# Notebook: a three-helix minibinder on a hemerythrin

The target was hemerythrin from *Varunaivibrio sulfuroxidans*, a member of a family known for binding oxygen at a pair of iron atoms.

Target sequence: MGWKAKYTTGITLLDDEHKELLELVNTLISALESPNEGAATHAHVIDGYRKVHDHIVAHFADEERLMHNIGFPDVTEHITQHEALRQELEQLGKMIKEGRTPENWEPLASMLNVWVLRHIMSHDVKIRTYLHRSPS

Starting binder, 63 residues: SFSSYDDLKNEIELMSVIKSIFYSSESKKEFAKRAIKYLEEERSKYDSDFVDEMLEELRKYLQ

Backbone model:
């Protein structure tokens, strides 16, 4: 999945975190697509998932702090969205760690990653839009 | 639109459908074909850019 200009928020911290997340997601998908890597591939998949998960959790914390600092009006709703996304990522991680995923699960993982990445990036653009509109 | 409730509910529904298609499919190619068909038929329910991004990723599994 490549970087797109519409993902740019103009907030350097968030833009840097988005670019790092995209790189981690692409690395995870590459690990999933290696058909000849038995146990070593599984270890790389677990490590890649952990890096994506930890980055997203840290990003959510940074975003929530930013929203509070600027008085963003929909903080509670946004936190609810973060919990839904985190639960889907944790479901994926459970499948990976328990080895319960069928051999064909990488397209499902890719779809979940598209959803999470798109949500993160589009929400951060809404934060920027709020900053430029001034309260009241 | 700033109606984030409708967007979130629709996105959760879509991911639920995608998971259902995945668990009832026997191969990556079958999953991709079925998911693409659903997205193309039901795309008016969802954000157009989101659908296009999902289609782009799914097409990689048609090969």
């Amino acid at each position: 999945m490549g970087w797109k200009a519409k993902y740019t928020t103009g907030i350097t911290l968030l833009d840097d975190e988005h670019k790092e997340l995209l790189e981690l997601v692409n690395t995870l998908i590459s690990a999933l697509e290696s058909p000849n890597e038995g146990a070593a591939t599984h270890a790389h998949v677990i490590d890649g998932y952990r890096k994506v998960h930890d980055h997203i959790v840290a990003h959510f914390a940074d975003e929530e702090r930013l929203m509070h600092n600027i008085g963003f009006p929909d903080v509670t709703e946004h936190i609810t969205q973060h919990e839904a996304l985190r639960q889907e990522l944790e479901q994926l991680g459970k499948m990976i760690k328990e080895g319960r995923t069928p051999e064909n699960w990488e397209p499902l993982a890719s779809m979940l990653n598209v959803w999470v990445l798109r949500h993160i990036m589009s929400h951060d653009v809404k934060i920027r839009t709020y900053l430029h509109r001034s309260p009241s | 639109s700033f109606s984030s409730y409708d967007d979130l509910k629709n996105e959760i529904e879509l991911m639920s459908v995608i998971k259902s298609i995945f668990y009832s499919s026997e191969s990556k190619k079958e999953f991709a074909k079925r998911a693409i068909k659903y997205l193309e038929e039901e795309r008016s329910k969802y954000d157009s850019d989101f659908v296009d991004e999902m289609l782009e990723e799914l097409r990689k599994y048609l090969q």

Everything below, structures and outcomes alike, was computed; nothing was measured at the bench, so every binding effect is a prediction.

In the starting model, helices 1 and 3 of the binder did most of the work, with help from helix 2. Helix 1 ran along the target's W115, M111 and L108, placing L8, I12, M15, I18 and F22 there, while its E11 paired with the target's R118 and its K19 with the target's E88. Helix 3 set F50, M54 and L58 near the target's V114 and M111, and its acids D49, E53 and E56 faced the target's K4 and K6. From helix 2, K28 and F31 met the target's E106 and P107.

## Helix 1 along W115 and L108, helix 3 beside K4 and K6

The first design carried two substitutions, L8F in helix 1 and E53D in helix 3. The modelled interaction got much stronger, and this design became the parent. L8 had touched only the target's Q81; F8 also reached A84, L85 and W115. D53 kept its salt bridge to K6 and its hydrogen bond to Y7, and added a salt bridge to K4. The larger aromatic ring probably covered more nonpolar surface, though the two changes were not separated.

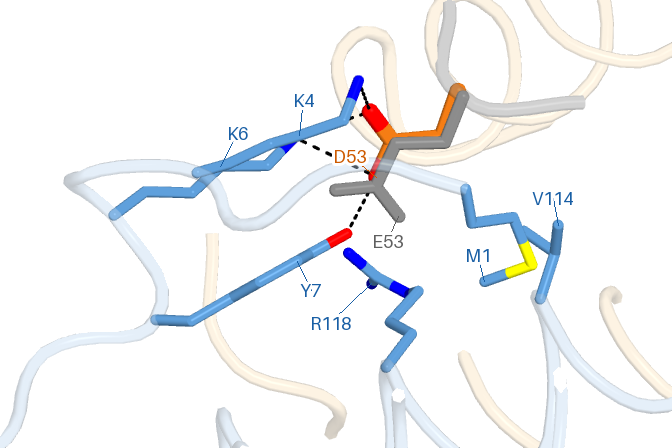
Close-up of E53D, with the old side chain in gray, the new one in orange and target residues including K4, K6 and Y7 in blue. Throughout, dashed lines are the polar contacts of just the one model drawn; some don't hold up in repeat predictions, and the text doesn't count them.

Next came F22K, near the end of helix 1. It left the modelled interaction much weaker, and the parent stayed. F22 had lain against the target's N104, W105 and L108. K22 stayed near all three and hydrogen-bonded to the backbone of N104, but a charged chain had replaced an aromatic one, likely a poor exchange beside W105 and L108.

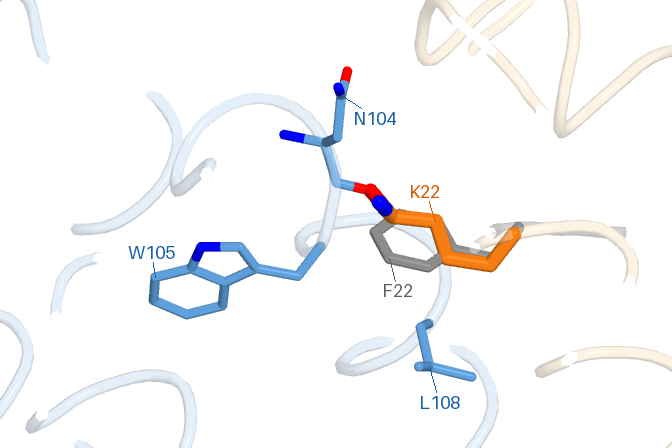
Close-up of F22K with the target's N104, W105 and L108.

Two helix 1 substitutions followed together, I12K and M15F. The modelled interaction became stronger, and the pair was carried forward in a new parent. K12 still rested on W115, as I12 had. M15 had met M111 and W115; F15 met those plus E88, L108 and L112. Three polar contacts from helix 3 were lost, including the D53 hydrogen bond to Y7. The broader reach of F15 may have outweighed them, but K12's share is unknown.

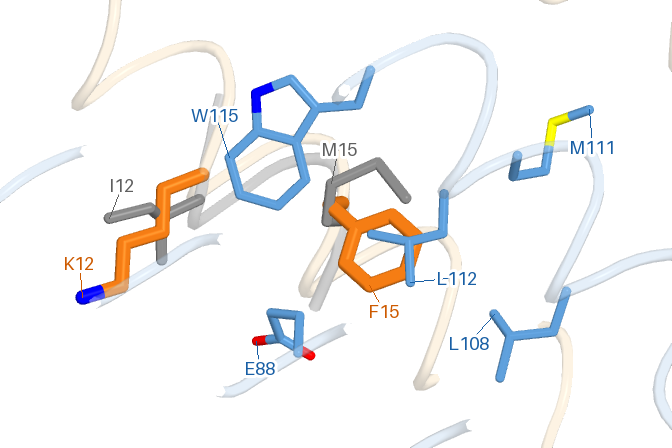
Close-up of M15F and I12K with the target's E88, L108, M111, L112 and W115.

## Helix 3 over M111, and its partner E11

This design combined E11L in helix 1 with L58K in helix 3. Its modelled interaction was much weaker than the parent's, which was kept. E11 had held a hydrogen bond to W115 and a salt bridge to R118; L11 kept only nonpolar contact with W115. K58 made only slight contact with P107 and M111, where L58 had sat against M111. The whole pose also moved. Losing the charge pairing with R118 probably hurt, but the effect cannot be assigned to either change.

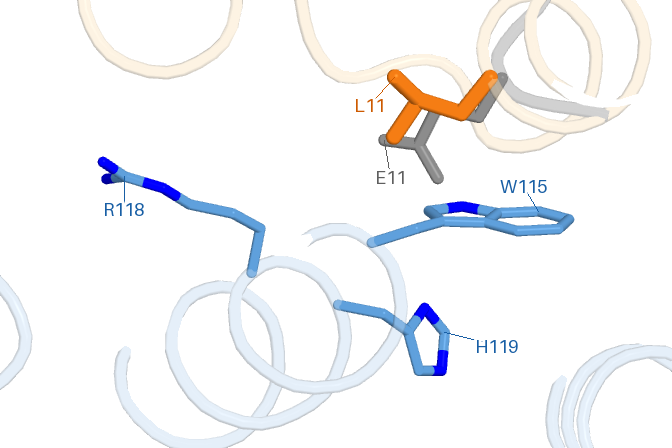
Close-up of E11L with the target's W115, R118 and H119.

M54Q, in the middle of helix 3, was tried alone. A much weaker modelled interaction resulted, and the parent was unchanged. M54 had rested on the target's M111. Q54 turned to S110 and V114, gaining a hydrogen bond to S110, while the pose shifted and F8 and F15 each lost a contact. A polar amide was probably a poor substitute for a nonpolar chain here.

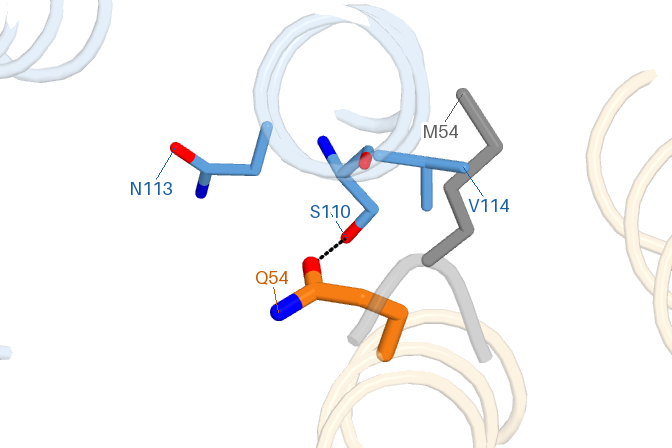
Close-up of M54Q, the old binder laid onto the new pose, with the target's S110, N113 and V114.

F50Y and E57D, both in helix 3, went in together. Here too the modelled interaction weakened greatly, and the parent remained. F50 had been among V114, W115 and R118; in a shifted pose, Y50 lay instead by K6, Y7 and M121, with a hydrogen bond to the backbone of K6. E57 had touched M111 and V114, whereas D57 met only M1. The added hydroxyl and the shorter acid may each have disfavored the old arrangement; the pair does not say which mattered.

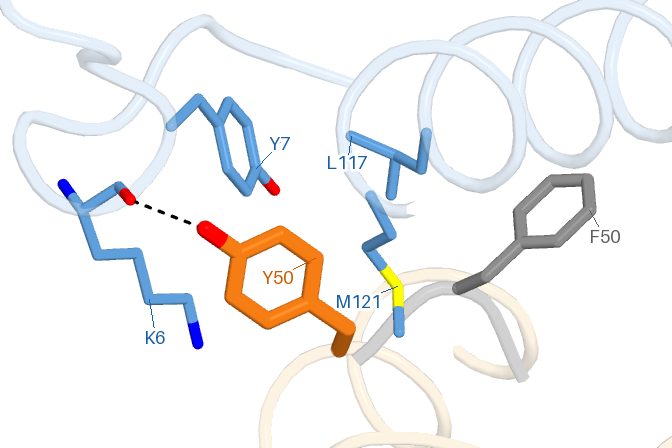
Close-up of F50Y, the old binder laid onto the new pose, with the target's K6, Y7, L117 and M121.

## The N-terminal loop, the end of helix 3 and the L108 region

Y5L changed a residue in the loop before helix 1. The modelled interaction was essentially unchanged, and the parent was retained. Both Y5 and L5 touched the target only at E77, so little seemed to depend on the ring or its hydroxyl.

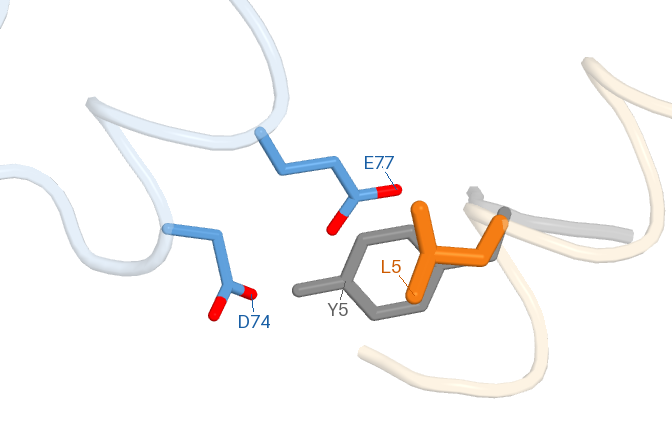
Close-up of Y5L with the target's D74 and E77.

The next design held two helix 3 substitutions, M54I and Y61W. It gave a weaker modelled interaction, so the parent stood. I54 made only marginal contact with M111 and V114. Y61 had hydrogen-bonded to E106 and S110; W61 lost both bonds and lay against P107, S110 and M111. Tryptophan's added bulk evidently did not make up for the combined losses, though neither change was tested alone here.

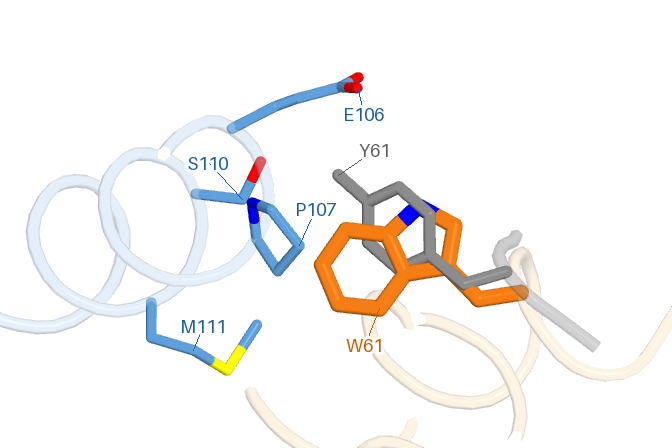
Close-up of Y61W with the target's E106, P107, S110 and M111.

F15Y and F22I then altered two helix 1 aromatics at once. The modelled interaction came out weaker, and the parent was kept. Y15 touched the same five target residues as F15. I22 kept P107 and L108 and gained N104, but lost W105. A hydroxyl among mostly nonpolar neighbors and the loss of an aromatic ring are both plausible costs, not separable here.

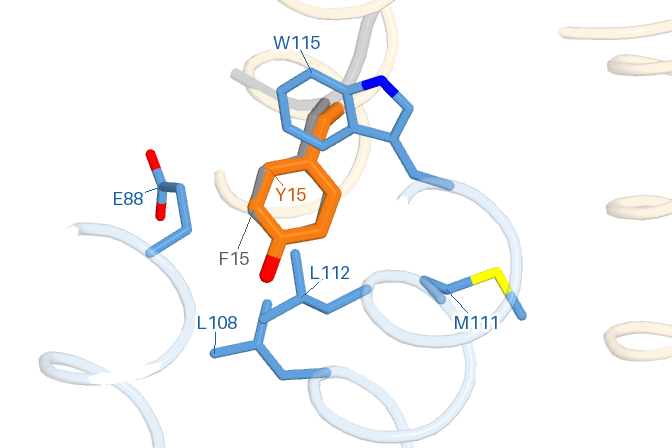
Close-up of F15Y with the target's E88, L108, M111, L112 and W115.

L58A trimmed a helix 3 side chain. No real change in the modelled interaction followed, and the parent was not replaced. A58 still touched M111, and E57 gained a hydrogen bond to S110 while the binder's K60 lost its salt bridge to the target's E33. The large side chain at 58 therefore seemed dispensable.

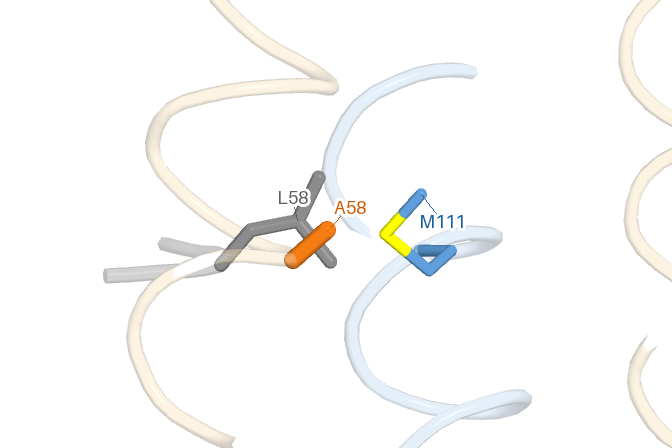
Close-up of L58A with the target's M111.

## Charged positions facing E88, R118 and E106

K19F in helix 1 was paired with D47L in the loop before helix 3. The modelled interaction weakened, and the parent stayed in place. K19 had bridged to E88 and D47 to R118, and both salt bridges disappeared. F19 found Q91, M95 and L108 instead, while L47 hardly met R118. Nonpolar contact probably did not repay the lost charge pairs, taken together.

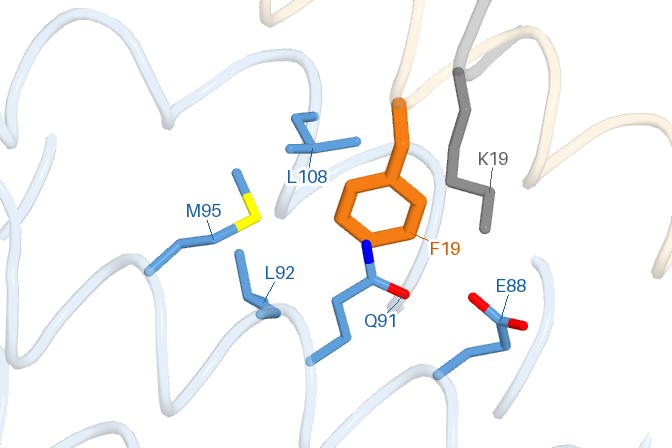
Close-up of K19F with the target's E88, Q91, L92, M95 and L108.

K12L in helix 1 and K28N in helix 2 formed the next pair. This design's modelled interaction was also weaker, and the parent was retained. L12 remained against W115. N28 lost the salt bridge to E106, though it hydrogen-bonded to the backbone of E103 and touched N104 and P107. The missing charge pair is a likely contributor, but the part played by L12 is unresolved.

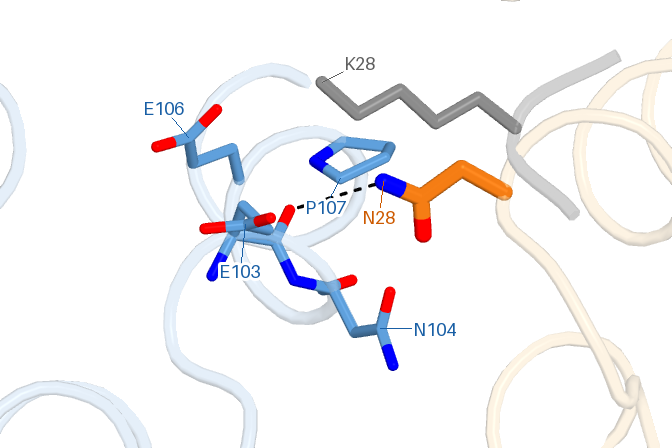
Close-up of K28N with the target's E103, N104, E106 and P107.

## Helix 1 away from the target, and the loop before it

E13M replaced a helix 1 residue that had no lasting contact with the target. The modelled interaction got stronger, and this design became the new parent. M13 did not reach the target either. The only contact gained was a salt bridge from the binder's E56 to the target's K4, and contacts do not explain how position 13 brought about the improvement.

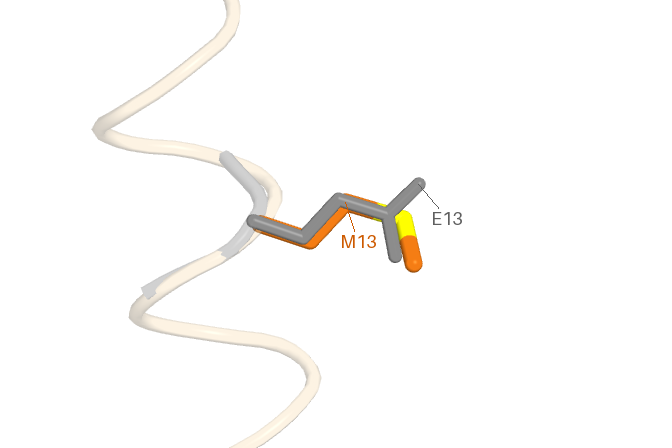
Close-up of E13M, where no target residue is close enough to be drawn.

Y5K returned to the N-terminal loop. The modelled interaction was much weaker, and the parent was kept. In this parent Y5 had no lasting target contact, and with K5 the binder could not be placed reliably on the target. The contacts therefore give no reason for the size of the drop.

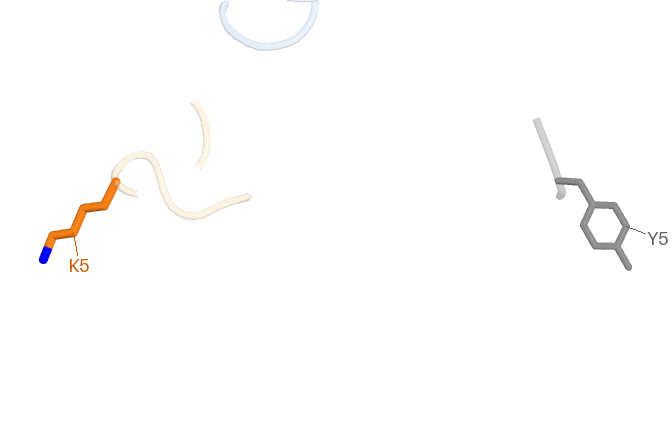
Close-up of Y5K, the variant laid onto the earlier design's pose, with no target residue close enough to be drawn.

## M54 and its surroundings

M54Q was tested again, now in the parent carrying M13. The modelled interaction again became much weaker, and the parent did not change. This time Q54 still touched M111, added V114 and hydrogen-bonded to the backbone of M111, while F50 lost V114. Even with these contacts, the polar side chain was probably ill suited to a largely nonpolar spot.

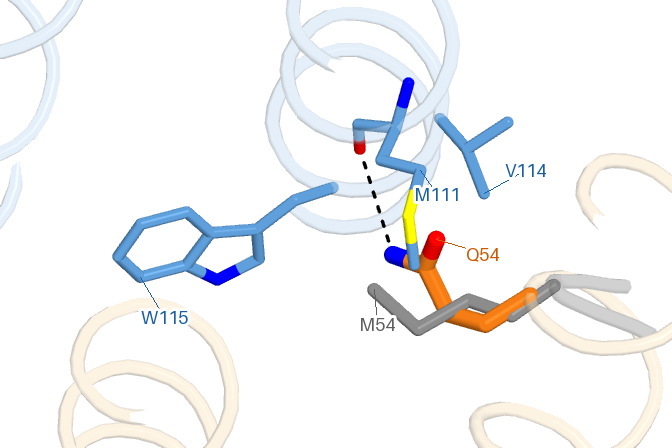
Close-up of M54Q with the target's M111, V114 and W115.

N10R in helix 1 was then joined to M54Q. The result was another much weaker modelled interaction, leaving the parent as before. Neither N10 nor R10 held a lasting target contact, and Q54 made the same contacts as when alone. N10R clearly did not rescue M54Q; its own effect remains unknown.

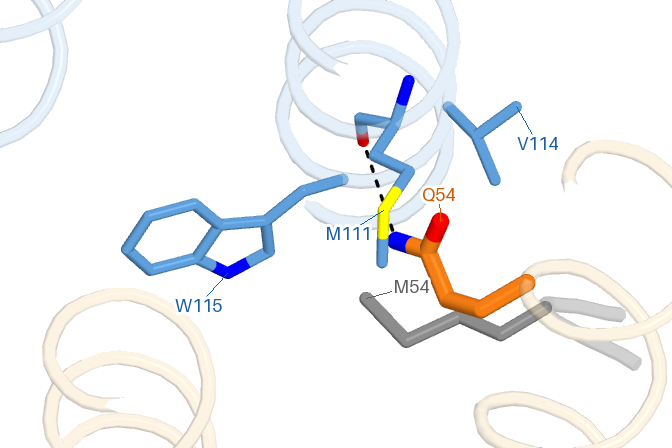
Close-up of M54Q, in the design that also carried N10R, with the target's M111, V114 and W115.

## From the N-terminus to the middle of helix 1

F2W in the N-terminal loop came with F8V in helix 1. The modelled interaction grew weaker, and the parent held. W2 stayed against K126, as F2 had. F8 had covered Q81, A84, L85, W115 and H119, but V8 kept only Q81. The smaller side chain probably left nonpolar surface uncovered, although W2 may also have contributed.

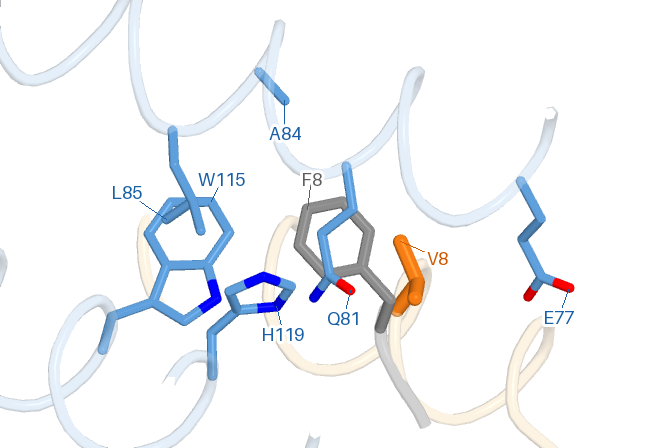
Close-up of F8V with the target's E77, Q81, A84, L85, W115 and H119.

M54L and E57P were placed together in helix 3. They made the modelled interaction much weaker, and the parent was kept. L54 touched both M111 and V114. P57 met only S110, where E57 had reached M1, M111 and V114. Proline generally disrupts a helix, a likely problem here, but M54L was not tested separately.

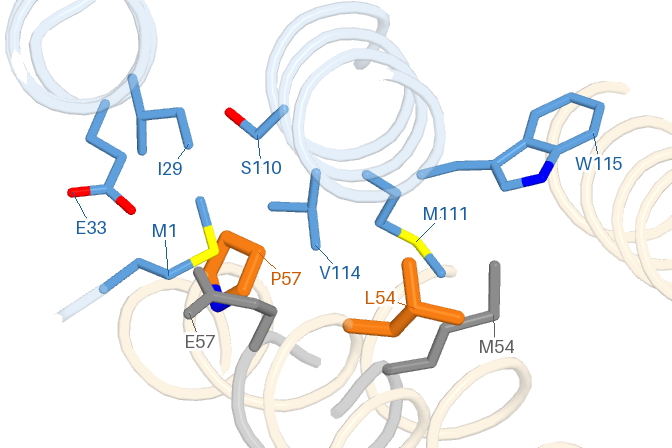
Close-up of E57P and M54L with target residues including M1, S110, M111 and V114.

I18L exchanged one nonpolar helix 1 residue for its isomer. The modelled interaction was weaker, and the parent stayed. Both side chains touched M111, while E56 lost its salt bridge to K4. A difference in side-chain shape may matter, but the contacts offer no firm explanation.

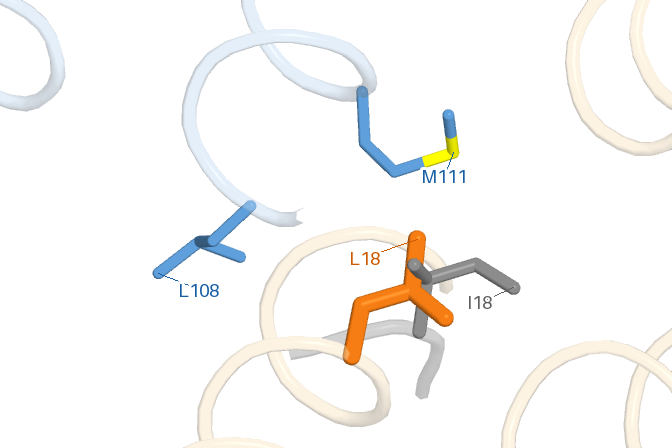
Close-up of I18L with the target's L108 and M111.

## The best design

The best design was the parent with L8F, I12K, E13M, M15F and E53D, and its modelled interaction was much stronger than that of the starting binder.

Best design: SFSSYDDFKNEKMLFSVIKSIFYSSESKKEFAKRAIKYLEEERSKYDSDFVDDMLEELRKYLQ

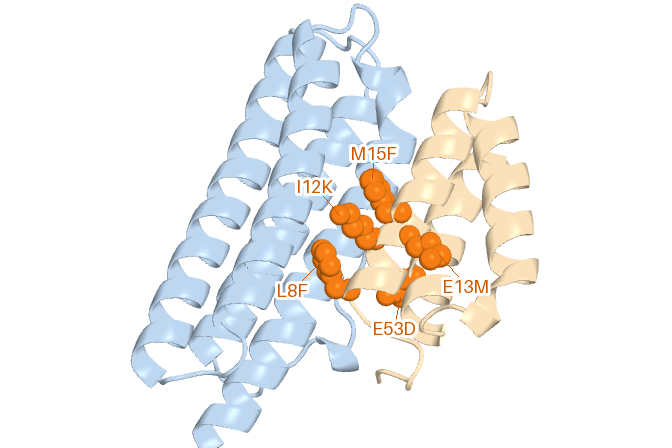
The whole final complex, with the target in pale blue, the binder in pale orange and the side chains that differ from the start as orange spheres.

## What this target wants from a binder

The predictions favor a nonpolar, largely aromatic stripe on helix 1 facing the target's A84, L85, L108, M111 and W115. F8 and F15 each arrived in a pair that strengthened the modelled interaction, and pairs that changed them to V8 or Y15 weakened it. At position 22, lysine alone was strongly unfavorable, and isoleucine appeared in a weaker pair, so phenylalanine is the safest choice. At 18, isoleucine was preferred to leucine.

On helix 3, position 54 calls for methionine beside M111. Glutamine was strongly unfavorable in two parents, even when it formed hydrogen bonds; isoleucine and leucine appeared only in weaker pairs. Position 58 tolerated alanine, while lysine there belonged to a much weaker pair. F50, E57 and Y61 are best left alone, with the caution that their replacements were always tested alongside another change.

Around this stripe, charges should complement the target: acids at 11, 47, 49, 53 and 56 near R118, K4 and K6, and lysines at 19 and 28 near E88 and E106. Designs that removed the charges at 11, 19, 47 or 28 were all predicted to be weaker, but always in pairs. Lysine at 12 is compatible with W115, though its own benefit is unproven.

Contacts are not the whole story. M13 helped without touching the target, and position 5 accepted leucine in one parent but not lysine in a later one. The predictions advise against placing polar or charged side chains in the nonpolar stripe, trading salt bridges for loose nonpolar contact, and putting proline within helix 3.